The surface this binder covered was mostly loops and short stretches of strand, studded with aromatic and aliphatic side chains, with a piece of helix to one side. It belonged to an LRAT domain-containing protein from Rheinheimera, and the binder was a three-helix miniprotein of 63 residues. Every structure and every change in binding described here was computed, not measured.

The target had this sequence: MVKLSEVPLGALVVCEIFHLFEHTGIYIGEGQIVELQGTGLVRSVSVARFMDNRSGEELMVACDSRGNPIGNTAAAERAASQIFTYQTYDLISNNCHRFCCNCLSGRHWPVTSFFDLRQVLEQQLGHKILFKTIQTEPNCFR

The binder began as: DEYERRRAIAIAQLYALGGLKAYYMDKYESGKISEAEFRRHILAIYKAASKILEANNLIKEFF

The binder's first helix lay against target Phe18, His19 and Leu20. Its second ran from target Phe115 past Phe21 to Leu91, and its third helix and tail reached target Ile17, Gly38 and Arg54. Each trial altered the working design, meaning the best so far, and was judged against it.

In the first trial, the binder with p.Ser50Gln was predicted to outbind the starting design. Serine, in the second helix, had rested against target Leu91. Glutamine kept that contact and added a hydrogen bond to target Asp90, so its longer reach probably accounted for the gain. The substitution was carried forward.

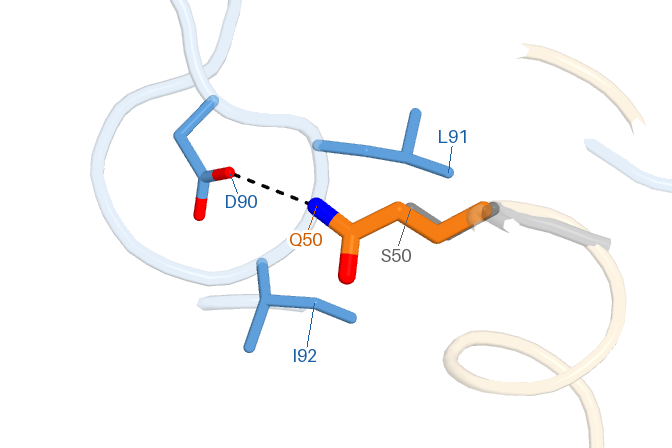
The p.Ser50Gln substitution, with the old side chain in gray, the new one in orange, and target Asp90, Leu91 and Ile92 in blue. Throughout, dashed lines are the polar contacts of just the one model drawn; only those that persist from model to model count as bonds in the text.

The p.Ile42Leu change seemed to help predicted binding. In the same helix, isoleucine had only grazed target Ser113, and leucine grazed both Ser113 and Phe115. Elsewhere, binder Tyr46 picked up target Ile92, and binder Ile59 picked up Leu91. Leucine generally suits a helix better than the beta-branched isoleucine and may have let this one settle more closely. It joined the working design.

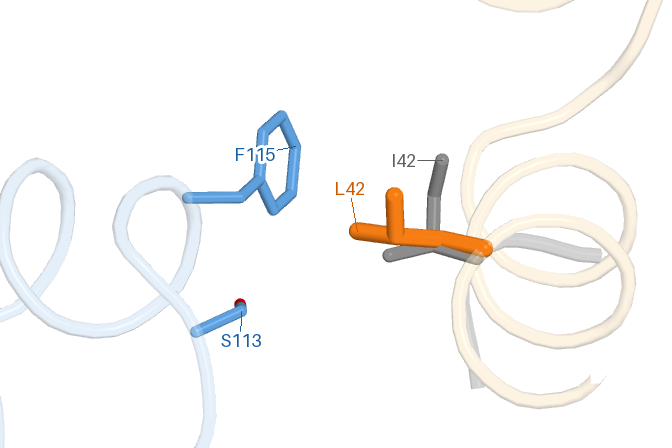
The p.Ile42Leu substitution beside target Ser113 and Phe115.

In silico, the affinity of the p.Glu61His/p.Phe63Tyr variant declined steeply relative to the working design. In the third helix, histidine still hydrogen-bonded to target Asn53 and added contacts with Phe18 and Arg54. At the binder's tip, however, Phe63 had nestled among target Ile17, Phe21 and Leu91, and tyrosine gave up that packing along with a backbone hydrogen bond to Gly38. Binder Gln50 also lost its bond to target Asp90. This trial alone could not divide the blame, and neither substitution was kept.

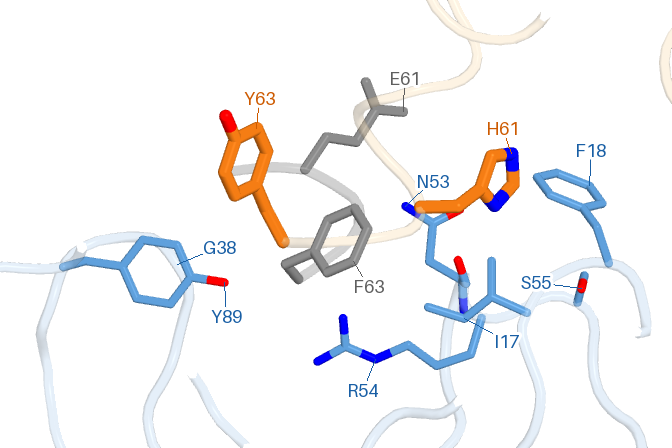
The p.Glu61His/p.Phe63Tyr pair among target Ile17, Phe18, Gly38, Asn53 and Arg54.

With p.Phe63Tyr alone, modelled binding fell far short of the working design. Tyrosine held the backbone bonds to target Gly38 and Arg54 but traded Phe21 for Tyr89, while binder Leu17, Lys21 and Tyr46 lost their packing against target Leu20. An added hydroxyl was thus enough for a large loss, perhaps because this hydrophobic site could not take it without shifting the binder.

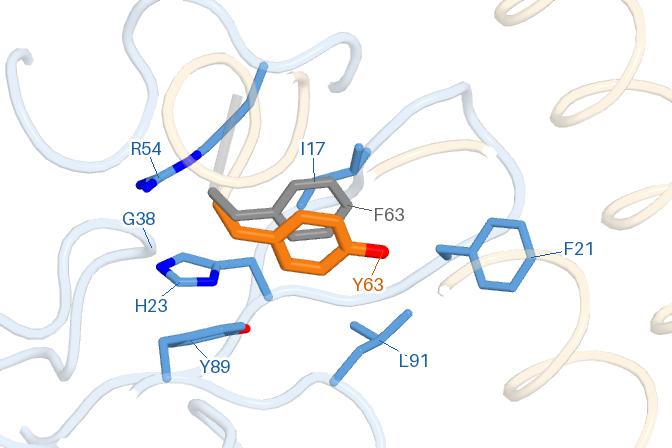
The p.Phe63Tyr substitution among target Ile17, Phe21, Tyr89 and Leu91.

The binder with p.Leu14Arg/p.Lys21Met was predicted to underperform the working design by a wide margin. Both positions lay in the first helix. Leucine had covered target Phe18 and Leu20, whereas arginine reached only Phe18. Lysine had lain against target Leu20, hydrogen-bonded to its backbone and formed a salt bridge with Glu22, and methionine exchanged all of this for contact with Phe21. Loosening the hold on Leu20 and losing the charge pair were plausible causes, though neither substitution was tested alone.

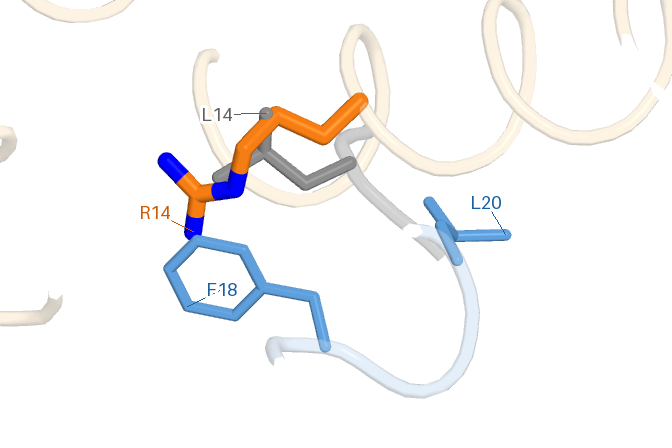
The p.Leu14Arg substitution beside target Phe18 and Leu20.

The p.Gln50Lys change seemed to do little to predicted binding. Lysine replaced the hydrogen bond to target Asp90 with a salt bridge and still lay along Leu91 and Ile92. Apparently either long side chain with a polar tip could serve, and glutamine stayed.

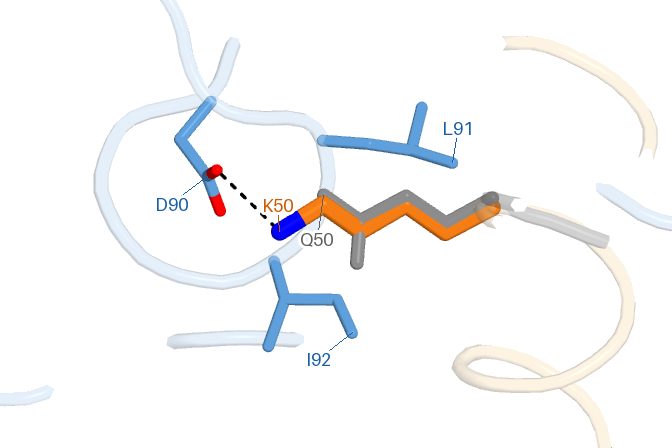
The p.Gln50Lys substitution beside target Asp90, Leu91 and Ile92.

The computed affinity of the p.Phe62Tyr variant was on par with the working design. In the third helix, both rings leaned on target Phe18 and Asn53, and the backbone bond to Arg54 persisted. A hydroxyl that had been costly one residue along was tolerated here, but it was not adopted.

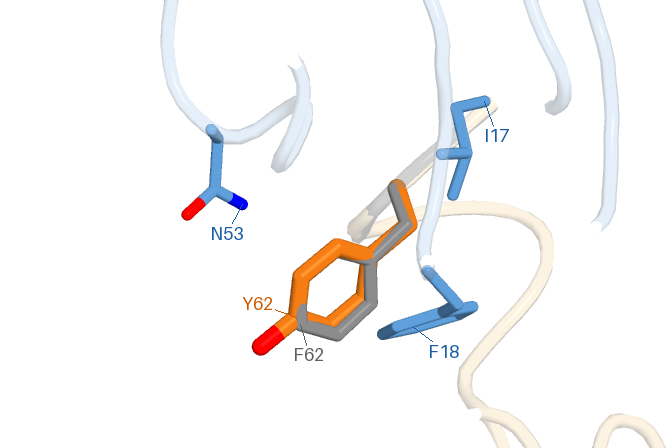
The p.Phe62Tyr substitution near target Ile17, Phe18 and Asn53.

In modelled binding, the p.Phe63His variant underperformed the working design. Histidine preserved the terminal phenylalanine's contacts and added target Tyr89, but binder Ile59 came away from target Gly38 and Leu91, and binder Phe62 from Asn53. A smaller, more polar ring was probably a poorer partner for these hydrophobic neighbours.

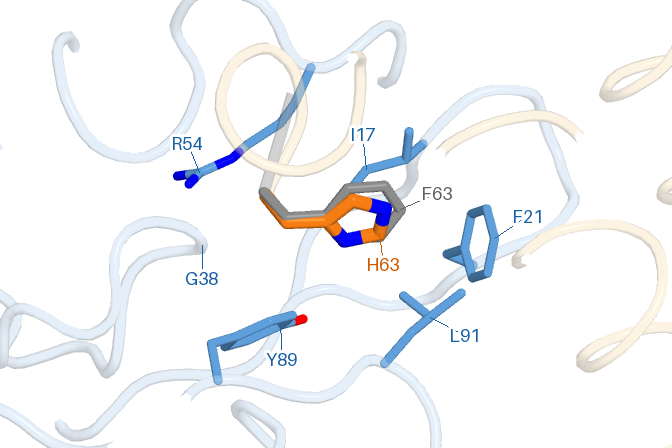
The p.Phe63His substitution among target Ile17, Phe21, Tyr89 and Leu91.

The binder with p.Ile59Glu was expected to bind less well than the working design. From the third helix, isoleucine had pressed against target Gly38, Tyr89 and Leu91. Glutamate merely brushed Leu91, and the adjacent binder Lys60 lost its backbone bond to target Gln37. Burying a carboxylate is costly, which may be why this patch was left uncovered.

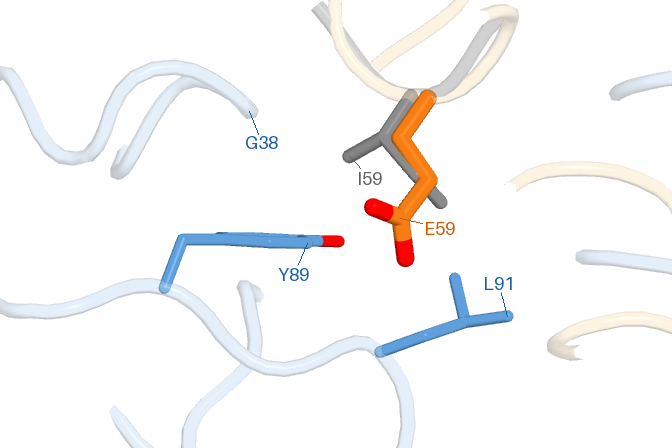
The p.Ile59Glu substitution beside target Gly38, Tyr89 and Leu91.

The p.Phe63Ile change seemed to hurt predicted binding badly. Isoleucine retained the backbone bonds and met target Phe21, Gly38 and Tyr89, but lost Ile17 and Leu91. Hydrophobicity alone was evidently not enough at the tip. Histidine, the least damaging replacement, had been the only one to keep all of phenylalanine's partners, suggesting a site that preferred a flat ring of limited length, ideally a nonpolar one.

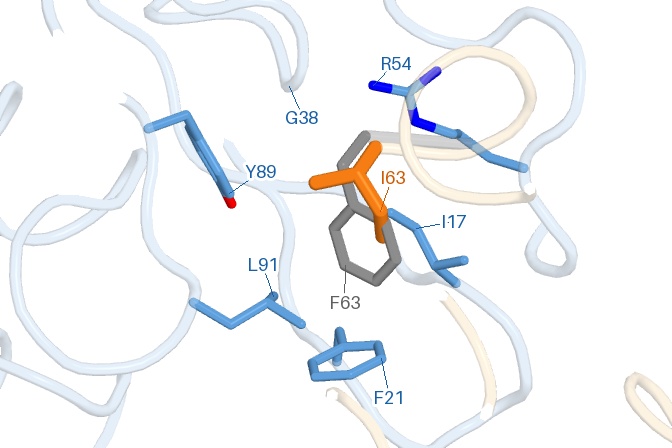
The p.Phe63Ile substitution among target Ile17, Phe21, Gly38, Tyr89 and Leu91.

In silico, the affinity of the p.Gly18Tyr variant declined relative to the working design. Glycine, in the first helix, had scarcely reached target His19 and Leu20, and tyrosine packed against both. Yet despite other gains, binder Tyr15 lost target His19, and binder Tyr46 lost Leu20 and Ile92. The large ring may have displaced its neighbours, and glycine remained.

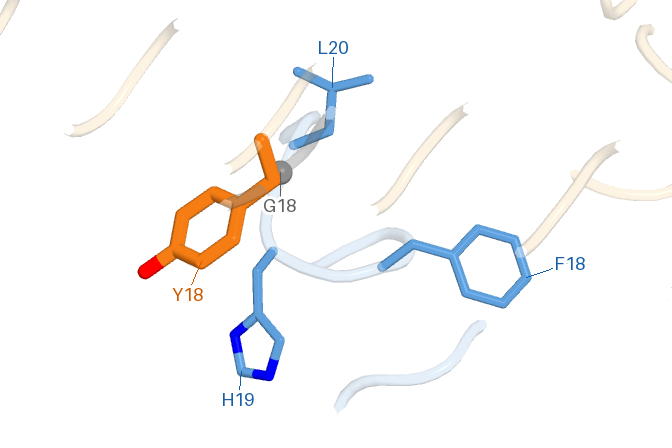
The p.Gly18Tyr substitution beside target Phe18, His19 and Leu20.

The p.Tyr46Leu/p.Ala49Gly variant's predicted binding surpassed that of the working design. In the second helix, tyrosine had touched target Leu20, Phe21, Ile92 and Ser113, while leucine kept only Phe21. Alanine had also rested on target Phe21, while glycine just skimmed it and Leu20. These thinner contacts did not explain the improvement, and neither substitution could be credited separately. Both were carried forward.

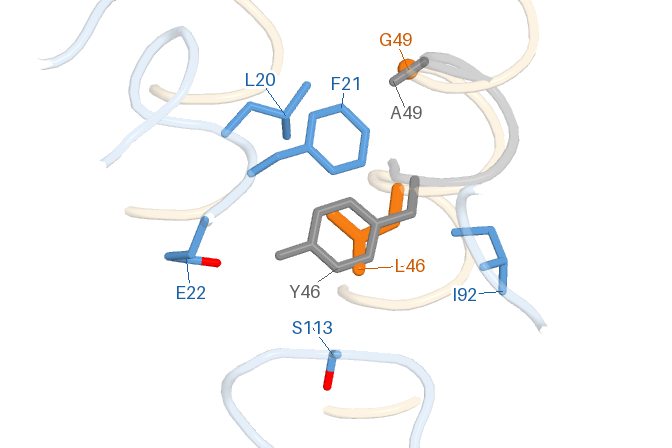
The p.Tyr46Leu/p.Ala49Gly pair near target Leu20, Phe21, Ile92 and Ser113.

The binder with p.Phe38Trp was predicted to match this updated working design. Either ring, projecting from the second helix, lay against target Phe115. The larger one found no additional partner and was not retained.

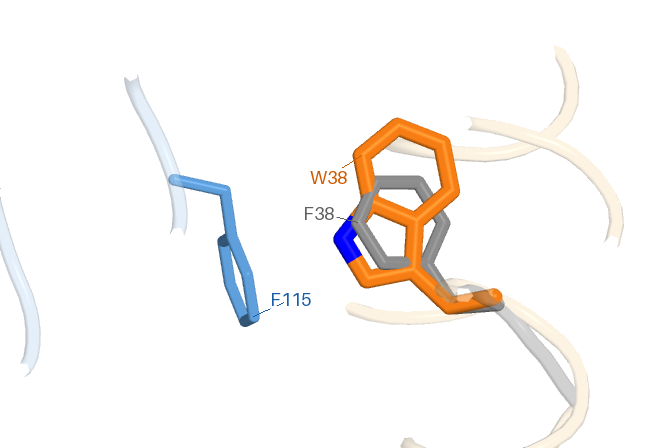
The p.Phe38Trp substitution beside target Phe115.

The p.Phe62Ile change seemed to leave modelled binding about where it was. Isoleucine maintained the contact with target Phe18 and the backbone bond to Arg54, and also reached Ile17. Phenylalanine stayed, although this position, unlike the terminal one, appeared not to need a ring.

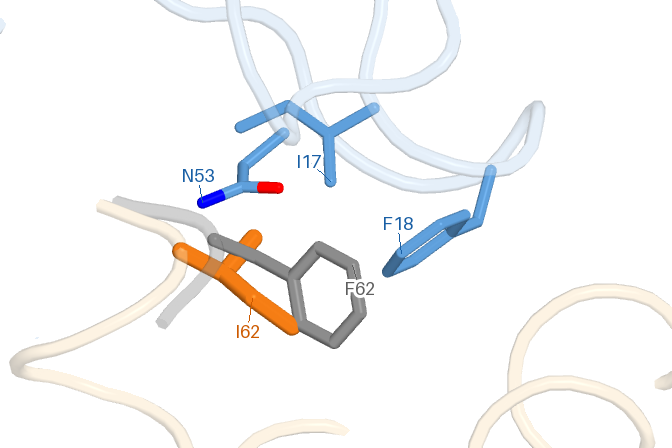
The p.Phe62Ile substitution near target Ile17, Phe18 and Asn53.

The computed affinity of the p.Tyr28Trp variant was level with the working design. Tyrosine had met target Phe115 from the first helix, and tryptophan did the same. As at binder position 38, extra aromatic surface brought no evident benefit, so the working design stood.

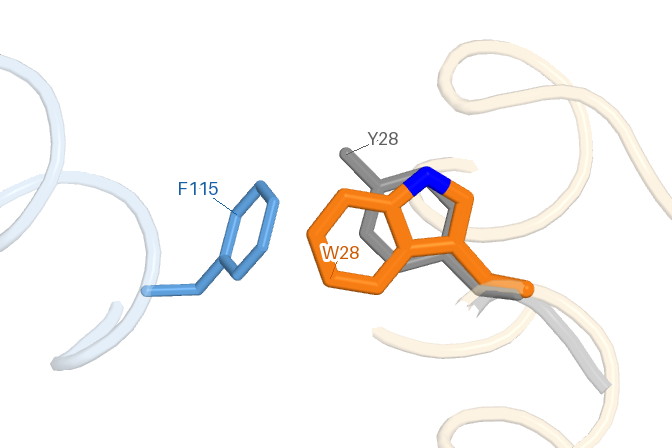
The p.Tyr28Trp substitution beside target Phe115.

The p.Lys47Leu variant's predicted binding paralleled that of the working design. Both side chains made only glancing contact with target Ile92 from the second helix. The position was probably too peripheral for its charge to matter much, and lysine was left in place.

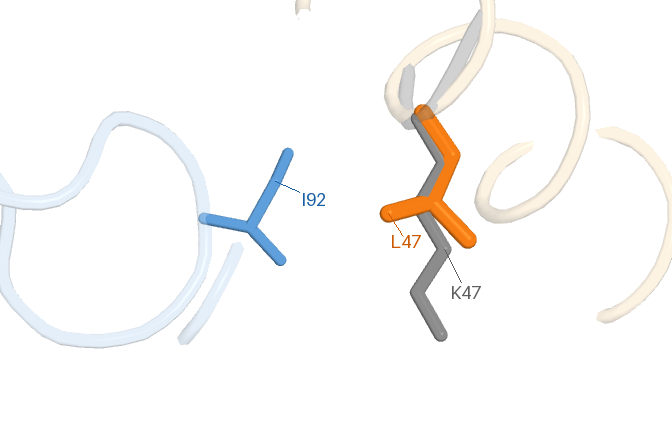
The p.Lys47Leu substitution near target Ile92.

The binder with p.Glu35Ala/p.Gln50Lys was expected to bind about as well as the working design. Early in the second helix, alanine gave up glutamate's packing against target Phe115 and its hydrogen bond to Gln119, and binder Arg39 lost the same interactions. Lysine again formed a salt bridge with target Asp90, and binder Glu54 no longer sat close to that like charge. The effects might have cancelled, or each might have been small. The pair was set aside.

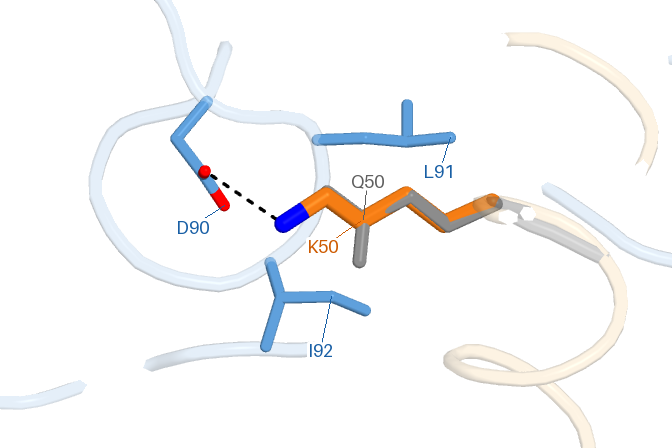
The p.Gln50Lys substitution with target Asp90, Leu91 and Ile92.

The p.Leu53Ile change seemed to make no real difference to predicted binding. Leucine, late in the second helix, had lain against target Phe21, and isoleucine touched Leu91 as well. The extra contact brought no clear advantage, and leucine stayed.

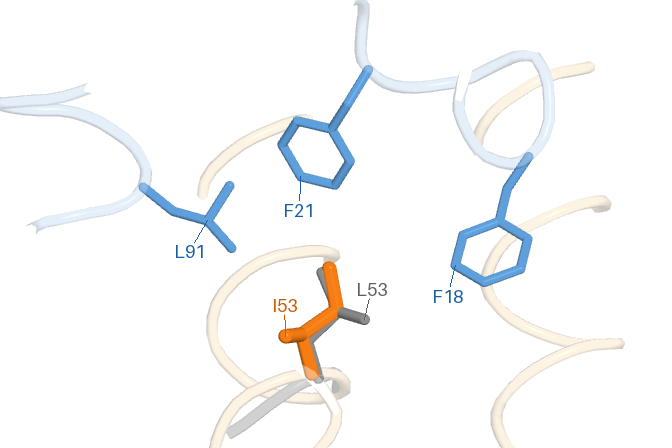
The p.Leu53Ile substitution among target Phe18, Phe21 and Leu91.

In silico, the affinity of the p.Gln50Lys variant, now tested alone on the updated working design, was again on par with it. A salt bridge replaced the hydrogen bond to target Asp90, packing against Leu91 and Ile92 persisted, and binder Ile59 slipped off target Leu91. Since lysine was neutral by itself, removing binder Glu35 in the earlier pair had probably cost little. Glutamine was kept.

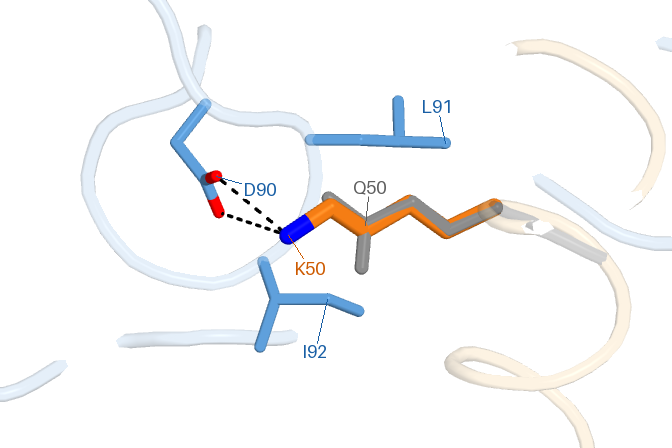
The p.Gln50Lys substitution next to target Asp90, Leu91 and Ile92.

The best design overall therefore carried p.Ile42Leu/p.Tyr46Leu/p.Ala49Gly/p.Ser50Gln. Its predicted binding was far better than that of the starting design, and its interface was modelled with confidence.

Its sequence was: DEYERRRAIAIAQLYALGGLKAYYMDKYESGKISEAEFRRHLLAILKAGQKILEANNLIKEFF

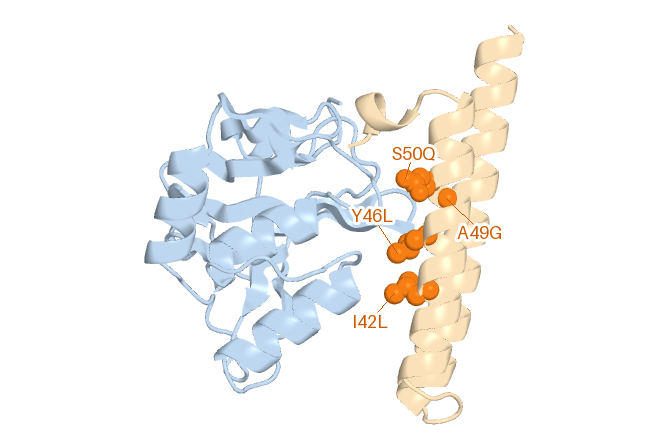
The whole final complex, with the target in pale blue, the binder in pale orange, and side chains that differ from the start as orange spheres.

So what did this target want from a binder? The predictions favored a closely fitted hydrophobic end, with binder Phe63 among target Ile17, Phe21 and Leu91, its backbone bonded to Gly38 and Arg54, and binder Ile59 against target Tyr89 and Leu91. In the first helix, they favored keeping Leu14 and Lys21, tested only together, around target Leu20 and Glu22. In the second, they favored leucine at 42, the pairing of Leu46 with Gly49, and a long polar side chain at 50, glutamine or lysine, that could reach target Asp90.

There was latitude at binder positions 28 and 38, where either aromatic tried served against target Phe115, at 53 and 62, which accepted other bulky, largely nonpolar side chains, and at the peripheral position 47. The things to avoid in the binder were a hydroxylated, polar or branched replacement for Phe63, a negative charge at 59, a large ring at 18, and the combination of arginine at 14 with methionine at 21. Across this surface, the predictions favored side chains of suitable shape and polarity over those that simply touched more of the target.